# Single replacements in a nanobody facing an I42-family protease inhibitor

The target is a protease inhibitor I42 family protein from Desulfovibrionaceae, and the sequence shown may be only one domain of it. Proteins of this family typically inhibit cysteine proteases. The binder is a nanobody, a single antibody domain whose loops CDR1, CDR2 and CDR3 vary most. Both chains are numbered sequentially from their first residue.

Target sequence: MLFCNGCGMFGLGGPGDVVEQLGYGDKSARVTLEPGETLRLVVRDPGDGGYVFSGTVFDPKVLDLIKVYDEDPETAMLGDFGARHFIFRALRGGETDVVIKIERPGQTPEEYQRQPVTVE

Starting nanobody, the first template: QVQLQESGGGLVQPGGSLRLSCAASGTILSESSIGWYRQAPGKERELVASIFSNGLPAYAESVEGRFTISRDNVKNTLYLQMNSLKPEDTAMYYCRDTDTNSWGQGTQVTVSS

Predicted structure:
């Protein structure tokens, strides 16, 4: 689950519910949202292999990507490059995959993670 | 105040290419979240592609692999390279600065044989 060291994180359901999904690596379980709910997708930085995040792909009739921000590396600085947070809002009923892309500079982007999402 | 002016639309055959431009003033595009939206007749305006202030692009899945968003910080201009165009890409294309919710006037793209 999500941990927040010293910040005022929400840890409960309520109006404007936030559904959090920790996208560590390969396969993510399907996330189900109601219209108006927020998905916070946390994706680990691909590390020091020359890869950088290069973009996201999704169906904008189903989800709106409203914010992207970085989480700084934690205390084990070597080998920990932090994470990127993608904040989506569910718009209407439907299904989409959220595809996180990475690239090495000058090379074709490739899929890093794929998060299936259903809005109902 | 932010002003956005689109250009580059036109009539093209399926499989063709166009490059849209959005010249901006009153904002610095390299520090803004800005993107392209489109609206076909009788449909809602939808996101096509955007670049967030941190430089990260986002794409609608319907255009992934075919469209590329970019910006030229020197000219303060946003671009949309559209390849492999399809009739369903026919729409009015708008540039939008999402930080200020400012819209351009739009440029028409028509894909038909």

The structures and the verdicts on binding given here are all computed, not measured in a laboratory. Whether any of these nanobodies really binds is unknown.

The modelled site on the target is largely made of strands. Phe53 to Phe58 form one edge, Leu65 to Asp70 another, and Arg84, Phe86, Thr96 and Lys101 lie in strands too. Loops add Asp59, Pro60, Lys61 and Arg92. The surface therefore mixes greasy patches with positive charges.

The nanobody meets it with CDR2 and the neighboring framework. In CDR2, Phe52 rests against target Leu65 and Val68, Leu56 touches Phe53, Ser54, Val68 and Phe86, and the backbones of Pro57 and Tyr59 hydrogen-bond with the target's backbone at Thr56 and Phe58. In the framework, Glu44, Glu46 and Glu64 form salt bridges with target Arg92, Lys61 and Lys101. Glu61 also bonds through its backbone to Phe58, though its negative charge sits near target Asp59.

Each mutant below carries one replacement and is compared with the template, the best design up to that point.

1. The first mutant carries Asn54Gln, in CDR2. Its predicted affinity is about the same, and the template stays as it is. Asn54 makes only slight contact with target Val68 and Arg84. Gln54 rests on Val68 and its side chain hydrogen-bonds to that residue's backbone. The longer amide gains a contact on paper, but the prediction gives it no clear value.

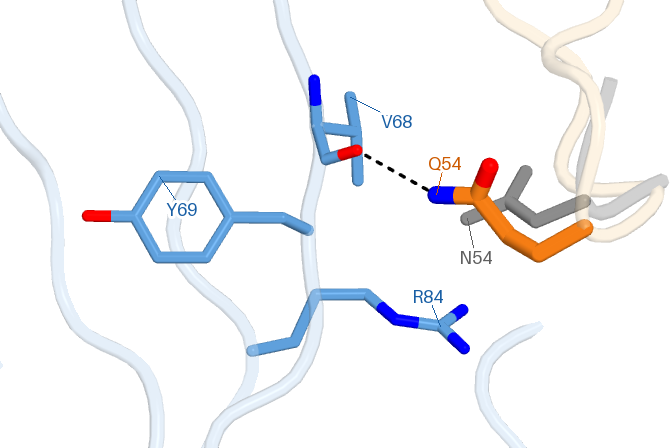
Asn54Gln beside target Val68, Tyr69 and Arg84, with the old side chain in gray, the new one in orange and the target's residues in blue. Only one of the repeated predictions is pictured each time, with dashes for its possible hydrogen bonds; the text follows the consensus of the predictions, so the two can differ.

2. The next mutant carries Tyr59Ile, also in CDR2. It is predicted to bind more tightly, and Ile59 enters the template. Both residues make the same backbone hydrogen bonds with target Thr56 and Phe58, so the difference must lie elsewhere. In the new model, the neighboring Ala58 comes to rest on target Phe58. A plausible reason is that a compact, nonpolar side chain suits this spot better than a large ring with a hydroxyl.

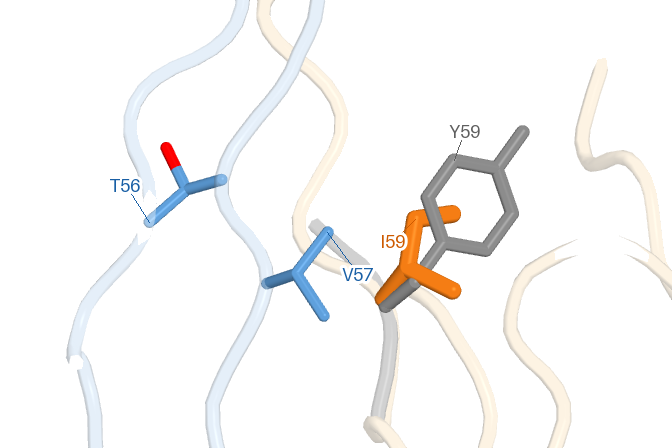
Tyr59Ile in CDR2, near target Thr56 and Val57.

3. In this mutant the replacement is Phe52Tyr, in CDR2. It is predicted to weaken binding, and the template keeps Phe52. In the template, Phe52 lies against target Leu65, Lys67 and Val68. Tyr52 still touches Leu65 and Val68 and adds a side-chain hydrogen bond to the backbone of Leu65, but its contact with Lys67 is gone. The added hydroxyl probably costs more in this largely greasy contact than its hydrogen bond returns.

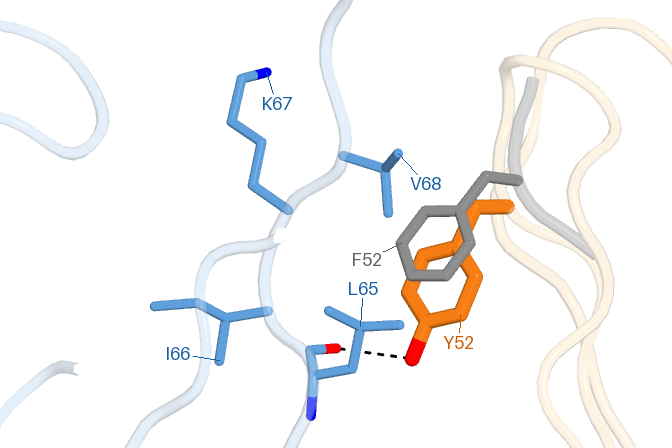
Phe52Tyr in CDR2, near target Leu65, Ile66, Lys67 and Val68.

4. Here the replacement is Ser33Asp, in CDR1. Predicted affinity increases, and Asp33 joins Ile59 in the template. Neither Ser33 nor Asp33 has a steady contact with the target, so the contacts do not explain the gain. The new side chain brings a negative charge to a binder whose target site includes several positive residues, but any link between the two is only a guess.

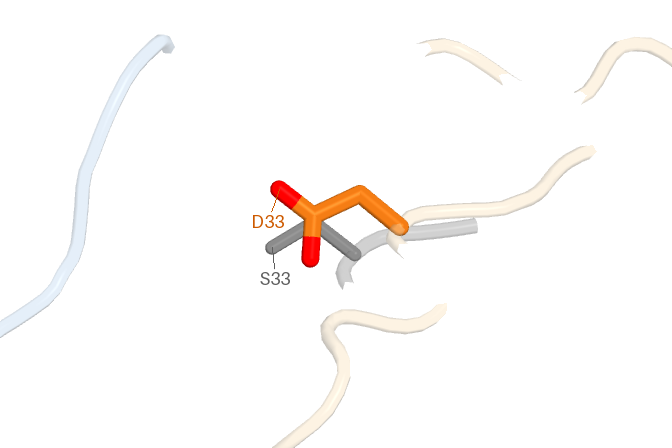
Ser33Asp in CDR1, with no target residue close enough to be drawn.

5. This mutant carries Ile59Tyr, which restores the starting residue in a template that now has Asp33. It is predicted to bind more weakly, and Ile59 stays. The backbone hydrogen bonds with target Thr56 and Phe58 are again the same on both sides of the comparison. The result agrees with the earlier exchange in the opposite direction: with either residue at position 33, the smaller nonpolar side chain is favored over tyrosine.

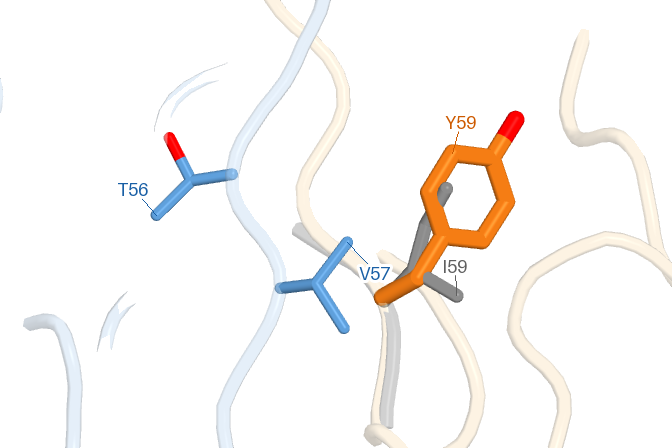
Ile59Tyr in CDR2, near target Thr56 and Val57.

6. The replacement in this mutant is Asn54Tyr, in CDR2. Predicted affinity decreases, and the template retains Asn54. The small asparagine only grazes target Val68 and Arg84, whereas Tyr54 settles more firmly against Val68. More contact does not bring a better prediction here. The ring's bulk may be awkward at this position, where the smaller change to glutamine was neutral.

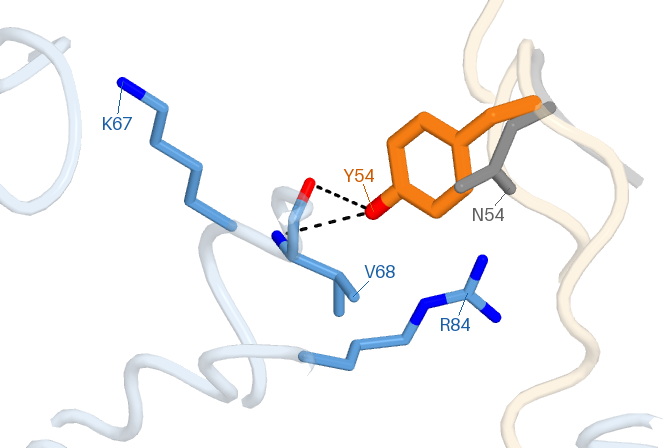
Asn54Tyr in CDR2, near target Lys67, Val68 and Arg84.

7. Ala58Leu, in CDR2, defines the next mutant. It is predicted to bind far more weakly, and Ala58 remains. In the template, Ala58 sits against target Phe58. With Leu58, the model does not settle on a trustworthy arrangement of the two proteins, so its contacts cannot be read. The likeliest reason is size: leucine is much bulkier than alanine, and there may be no room for it.

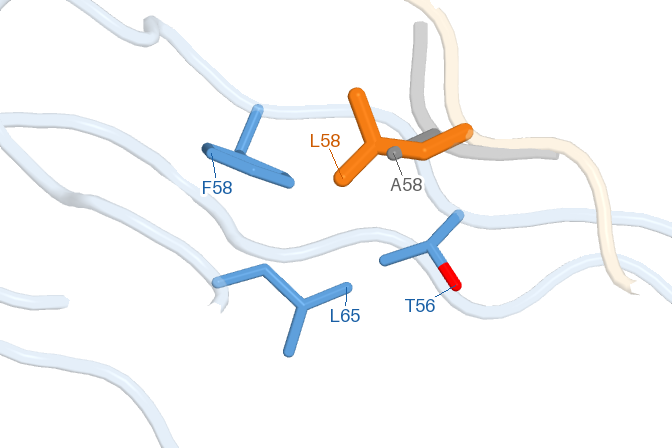
Ala58Leu in CDR2, near target Thr56, Phe58 and Leu65.

8. In the following mutant, Pro57Thr changes another CDR2 residue. Predicted affinity holds roughly level, and Pro57 is kept. Pro57 touches target Ser54 and Gly55, and its backbone hydrogen-bonds with that of Thr56. Thr57 keeps the bond with Thr56, adds a backbone bond with Ser54, and also reaches Ser54's backbone with its side chain, but the earlier packing is no longer seen. Polar contacts appear to replace packing at little net cost or gain.

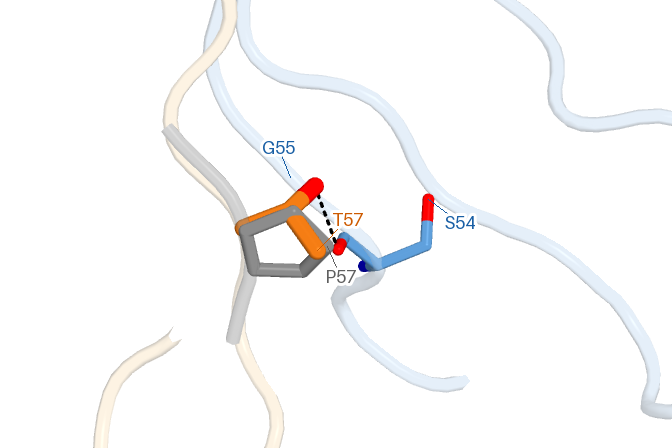
Pro57Thr in CDR2, near target Ser54 and Gly55.

9. Position 59 is changed again in a mutant with Ile59Ala. The replacement is predicted to weaken binding greatly, and the template keeps Ile59. Ala59 still makes the backbone hydrogen bonds with target Thr56 and Phe58, but neighboring Ala58 loses its contact with Phe58. Backbone bonding alone is evidently not enough in the model. Alanine probably leaves too little nonpolar bulk here.

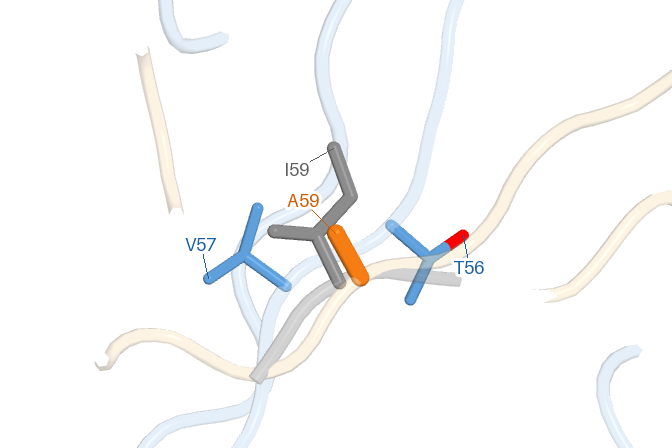
Ile59Ala in CDR2, near target Thr56 and Val57.

10. The next mutant has Phe52Trp, in CDR2. It is predicted to bind more weakly, and Phe52 stays. Trp52 keeps the contacts with target Leu65, Lys67 and Val68 and adds one with Ile66. The wider reach does not help. Tryptophan is larger than phenylalanine, and its extra size may fit this surface less well.

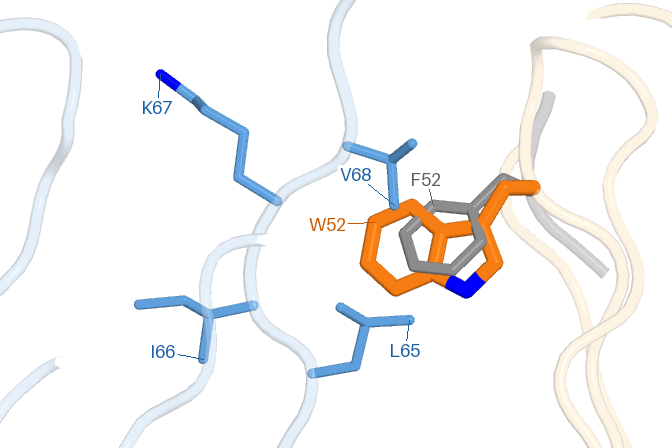
Phe52Trp in CDR2, near target Leu65, Ile66, Lys67 and Val68.

11. Ala58Ser, in CDR2, is the replacement in this mutant. Predicted affinity decreases, and Ala58 is retained. Ser58 still rests on target Phe58 and adds a side-chain hydrogen bond to Thr56, while the binder's Leu56 loses its contact with target Phe53. Serine is close to alanine in size, so the penalty may come from placing a polar group against a greasy neighbor.

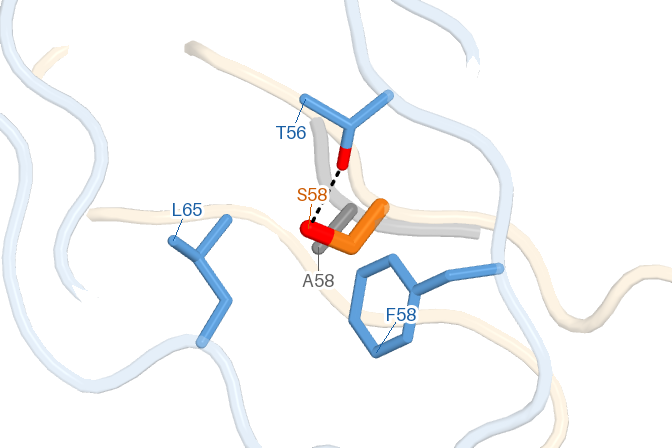
Ala58Ser in CDR2, near target Thr56, Phe58 and Leu65.

12. This mutant carries Ile59Pro, in CDR2. It is predicted to bind far more weakly, and the template is unchanged. Ile59 holds target Thr56 and Phe58 through its backbone. For Pro59 the computed complex is too uncertain for any contact to be trusted. Proline's ring stiffens the backbone and limits its hydrogen bonding, which is a likely problem at a position that depends on backbone bonds.

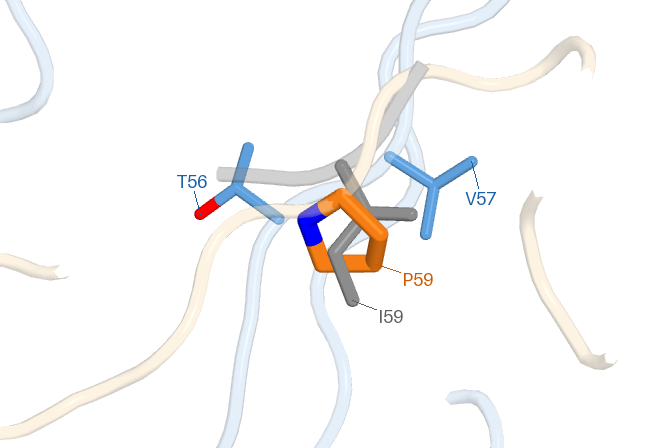
Ile59Pro laid onto the earlier design's pose, near target Thr56 and Val57.

13. Phe52Ser, in CDR2, is tested next. Predicted affinity drops sharply, and Phe52 remains. Ser52 touches only target Val68, losing Leu65 and Lys67. Other parts of the interface shift too: Asp33 bonds to the backbone of Val68, Tyr37 to Asp64 and Asn54 to Asp70, while Leu47 leaves Pro60, Leu56 leaves Val68 and Ala58 leaves Phe58. The new polar contacts do not appear to make up for the missing aromatic bulk.

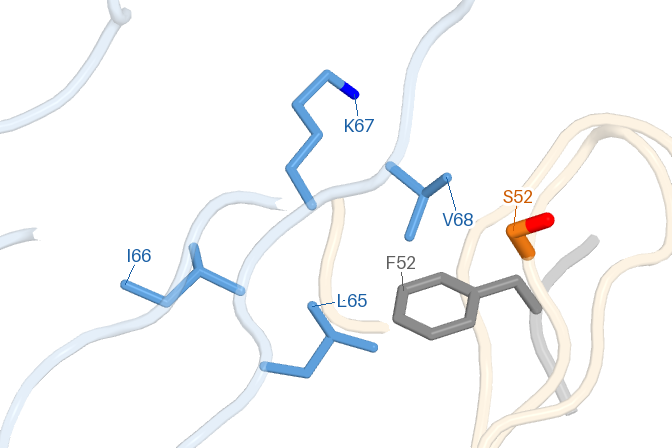
Phe52Ser in CDR2, near target Leu65, Ile66, Lys67 and Val68.

14. The mutant here has Ile34Thr, in CDR1. Its predicted affinity is little changed, and the template keeps Ile34. Neither side chain has a steady contact with the target, which is consistent with a neutral result. Threonine is smaller and more polar than isoleucine, yet the prediction registers no clear effect.

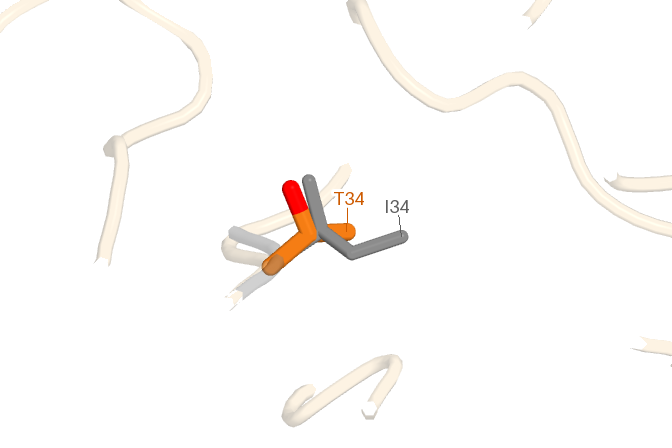
Ile34Thr in CDR1, with no target residue close enough to be drawn.

15. Phe52Tyr returns in this mutant, now in a template with Asp33. It is again predicted to weaken binding, and Phe52 stays. The contacts change as they did before: Tyr52 bonds through its side chain to the backbone of target Leu65 and touches Leu65 and Val68, but not Lys67. The hydroxyl's likely cost thus appears with either residue at position 33.

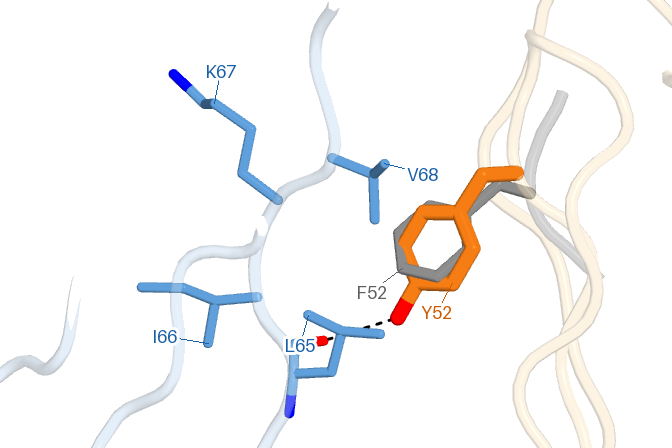
Phe52Tyr in the template with Asp33, near target Leu65, Ile66, Lys67 and Val68.

16. The replacement in the next mutant is Ile59Met, in CDR2. It is predicted to bind more weakly, and Ile59 is kept. Met59 preserves the backbone hydrogen bonds with target Thr56 and Phe58, and the contacts show no cause for the loss. Methionine is also nonpolar, but longer and more flexible, so shape may matter here as well as greasiness.

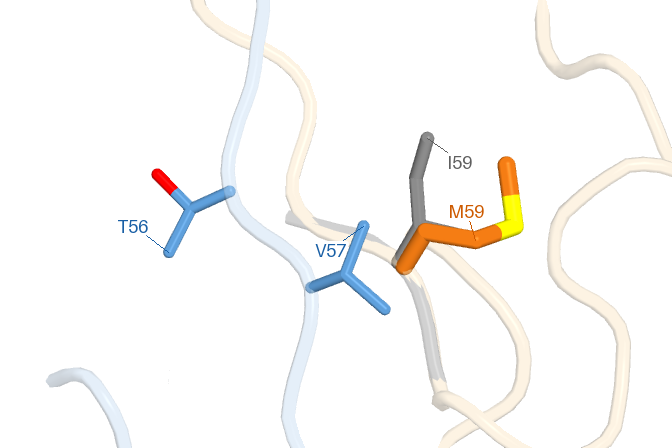
Ile59Met in CDR2, near target Thr56 and Val57.

17. This mutant carries Phe52Ala, in CDR2. It is predicted to weaken binding greatly, and the template retains Phe52. Ala52 keeps only Val68 of the target residues that Phe52 touches. Asp33 and Tyr37 gain hydrogen bonds, to the backbone of Val68 and to Asp64, and Glu61 touches Val57, but Leu47, Leu56 and Ala58 lose contacts with Pro60, Val68 and Phe58. Since alanine is nonpolar, lost size is the likelier cause.

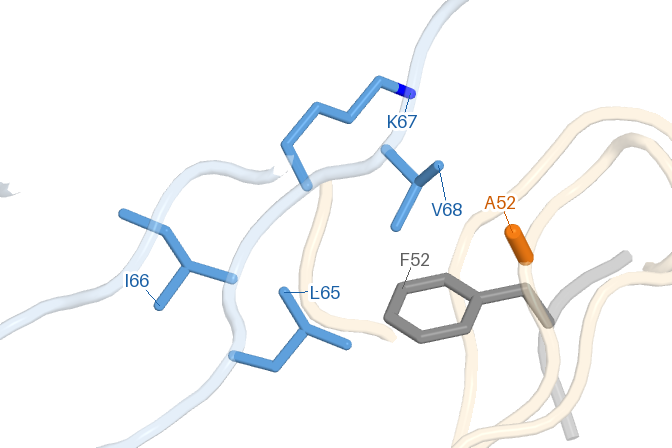
Phe52Ala in CDR2, near target Leu65, Ile66, Lys67 and Val68.

18. Ile59Asn, in CDR2, gives the next mutant. Predicted affinity falls by a large margin, and Ile59 stays. Asn59 retains the backbone hydrogen bonds with target Thr56 and Phe58, while Glu61 loses its packing against Phe58 and Asp59. A polar amide in place of a nonpolar side chain is the probable source of the trouble.

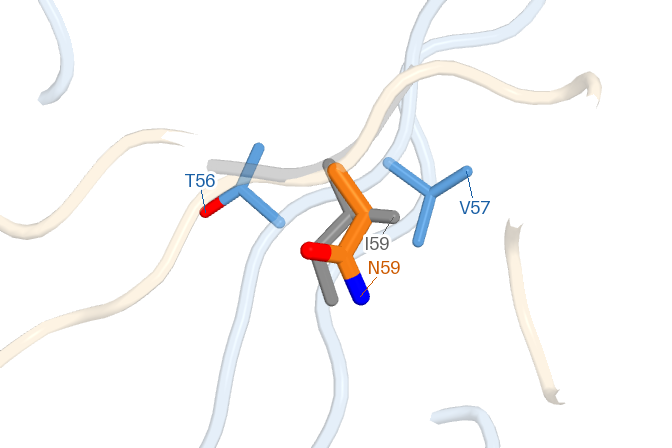
Ile59Asn in CDR2, near target Thr56 and Val57.

19. The mutant here has Leu56His, in CDR2. It is predicted to bind more tightly, and His56 enters the template. Leu56 touches target Phe53, Gly55, Val68 and Phe86. His56 gives up Phe53 but keeps the other three and adds Arg84. Its side chain also hydrogen-bonds to the side chains of Thr56 and Arg84 and to the backbone of Thr56. Histidine's ring can both pack and form polar bonds, which probably suits this mixed patch.

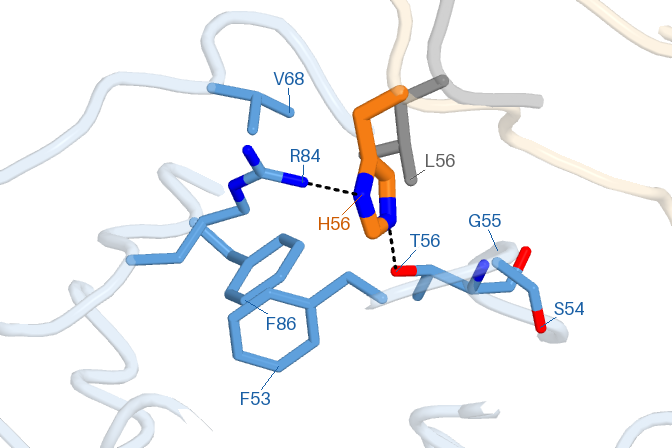
Leu56His in CDR2, near target Phe53, Ser54, Gly55, Thr56, Val68, Arg84 and Phe86.

The best design overall is therefore the starting nanobody with Ser33Asp + Leu56His + Tyr59Ile. It is predicted to bind far more tightly than the start, and its modelled interface is confident.

Final nanobody: QVQLQESGGGLVQPGGSLRLSCAASGTILSESDIGWYRQAPGKERELVASIFSNGHPAIAESVEGRFTISRDNVKNTLYLQMNSLKPEDTAMYYCRDTDTNSWGQGTQVTVSS

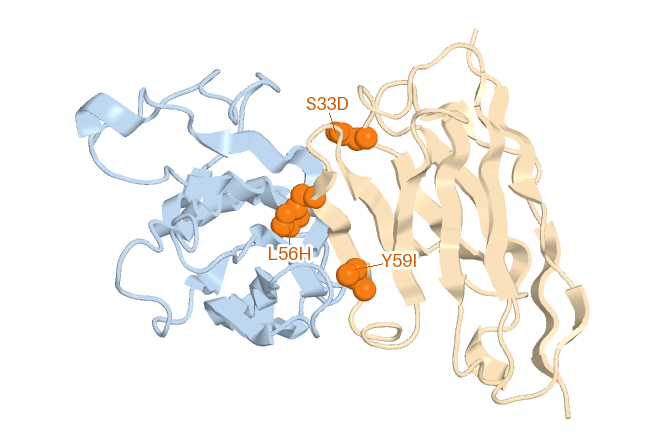
The whole final complex, with the target in pale blue, the binder in pale orange and the replaced side chains Asp33, His56 and Ile59 as orange spheres.

**What this target wants from a binder**

The predictions favor a CDR2 that lies along the target's strands, with a different demand at each position. Position 52 wants phenylalanine, set against target Leu65, Ile66, Lys67 and Val68. Tyrosine and tryptophan are predicted to be worse, and serine and alanine far worse, so aromatic bulk matters but extra size or a hydroxyl does not help. Position 59 wants isoleucine. Its backbone bonds with Thr56 and Phe58 persist with several side chains, yet tyrosine and methionine lose ground and alanine, asparagine and proline lose much more.

Position 58 wants to stay small and nonpolar beside target Phe58: serine is disfavored and leucine strongly so. Position 56 favors histidine over leucine, the only pair compared there, with polar bonds to Thr56 and Arg84 as the likely reason. Aspartate at position 33 is favored over serine, for reasons the contacts do not show.

Some positions are more forgiving. Glutamine at 54, threonine at 57 and threonine at 34 are all predicted to be roughly neutral, though tyrosine at 54 is not. In the framework, Glu44 and Glu64 pair with target Arg92 and Lys101 in the final model, and Leu47 and Ala60 rest on Pro60. These residues are never varied, so keeping them is a sensible default, not a tested rule.

The main things to avoid are shrinking the side chain at 52 or 59, adding bulk at 58, and counting a new contact as a gain in itself. Several mutants here add a hydrogen bond or touch more of the target and are still predicted to bind more weakly.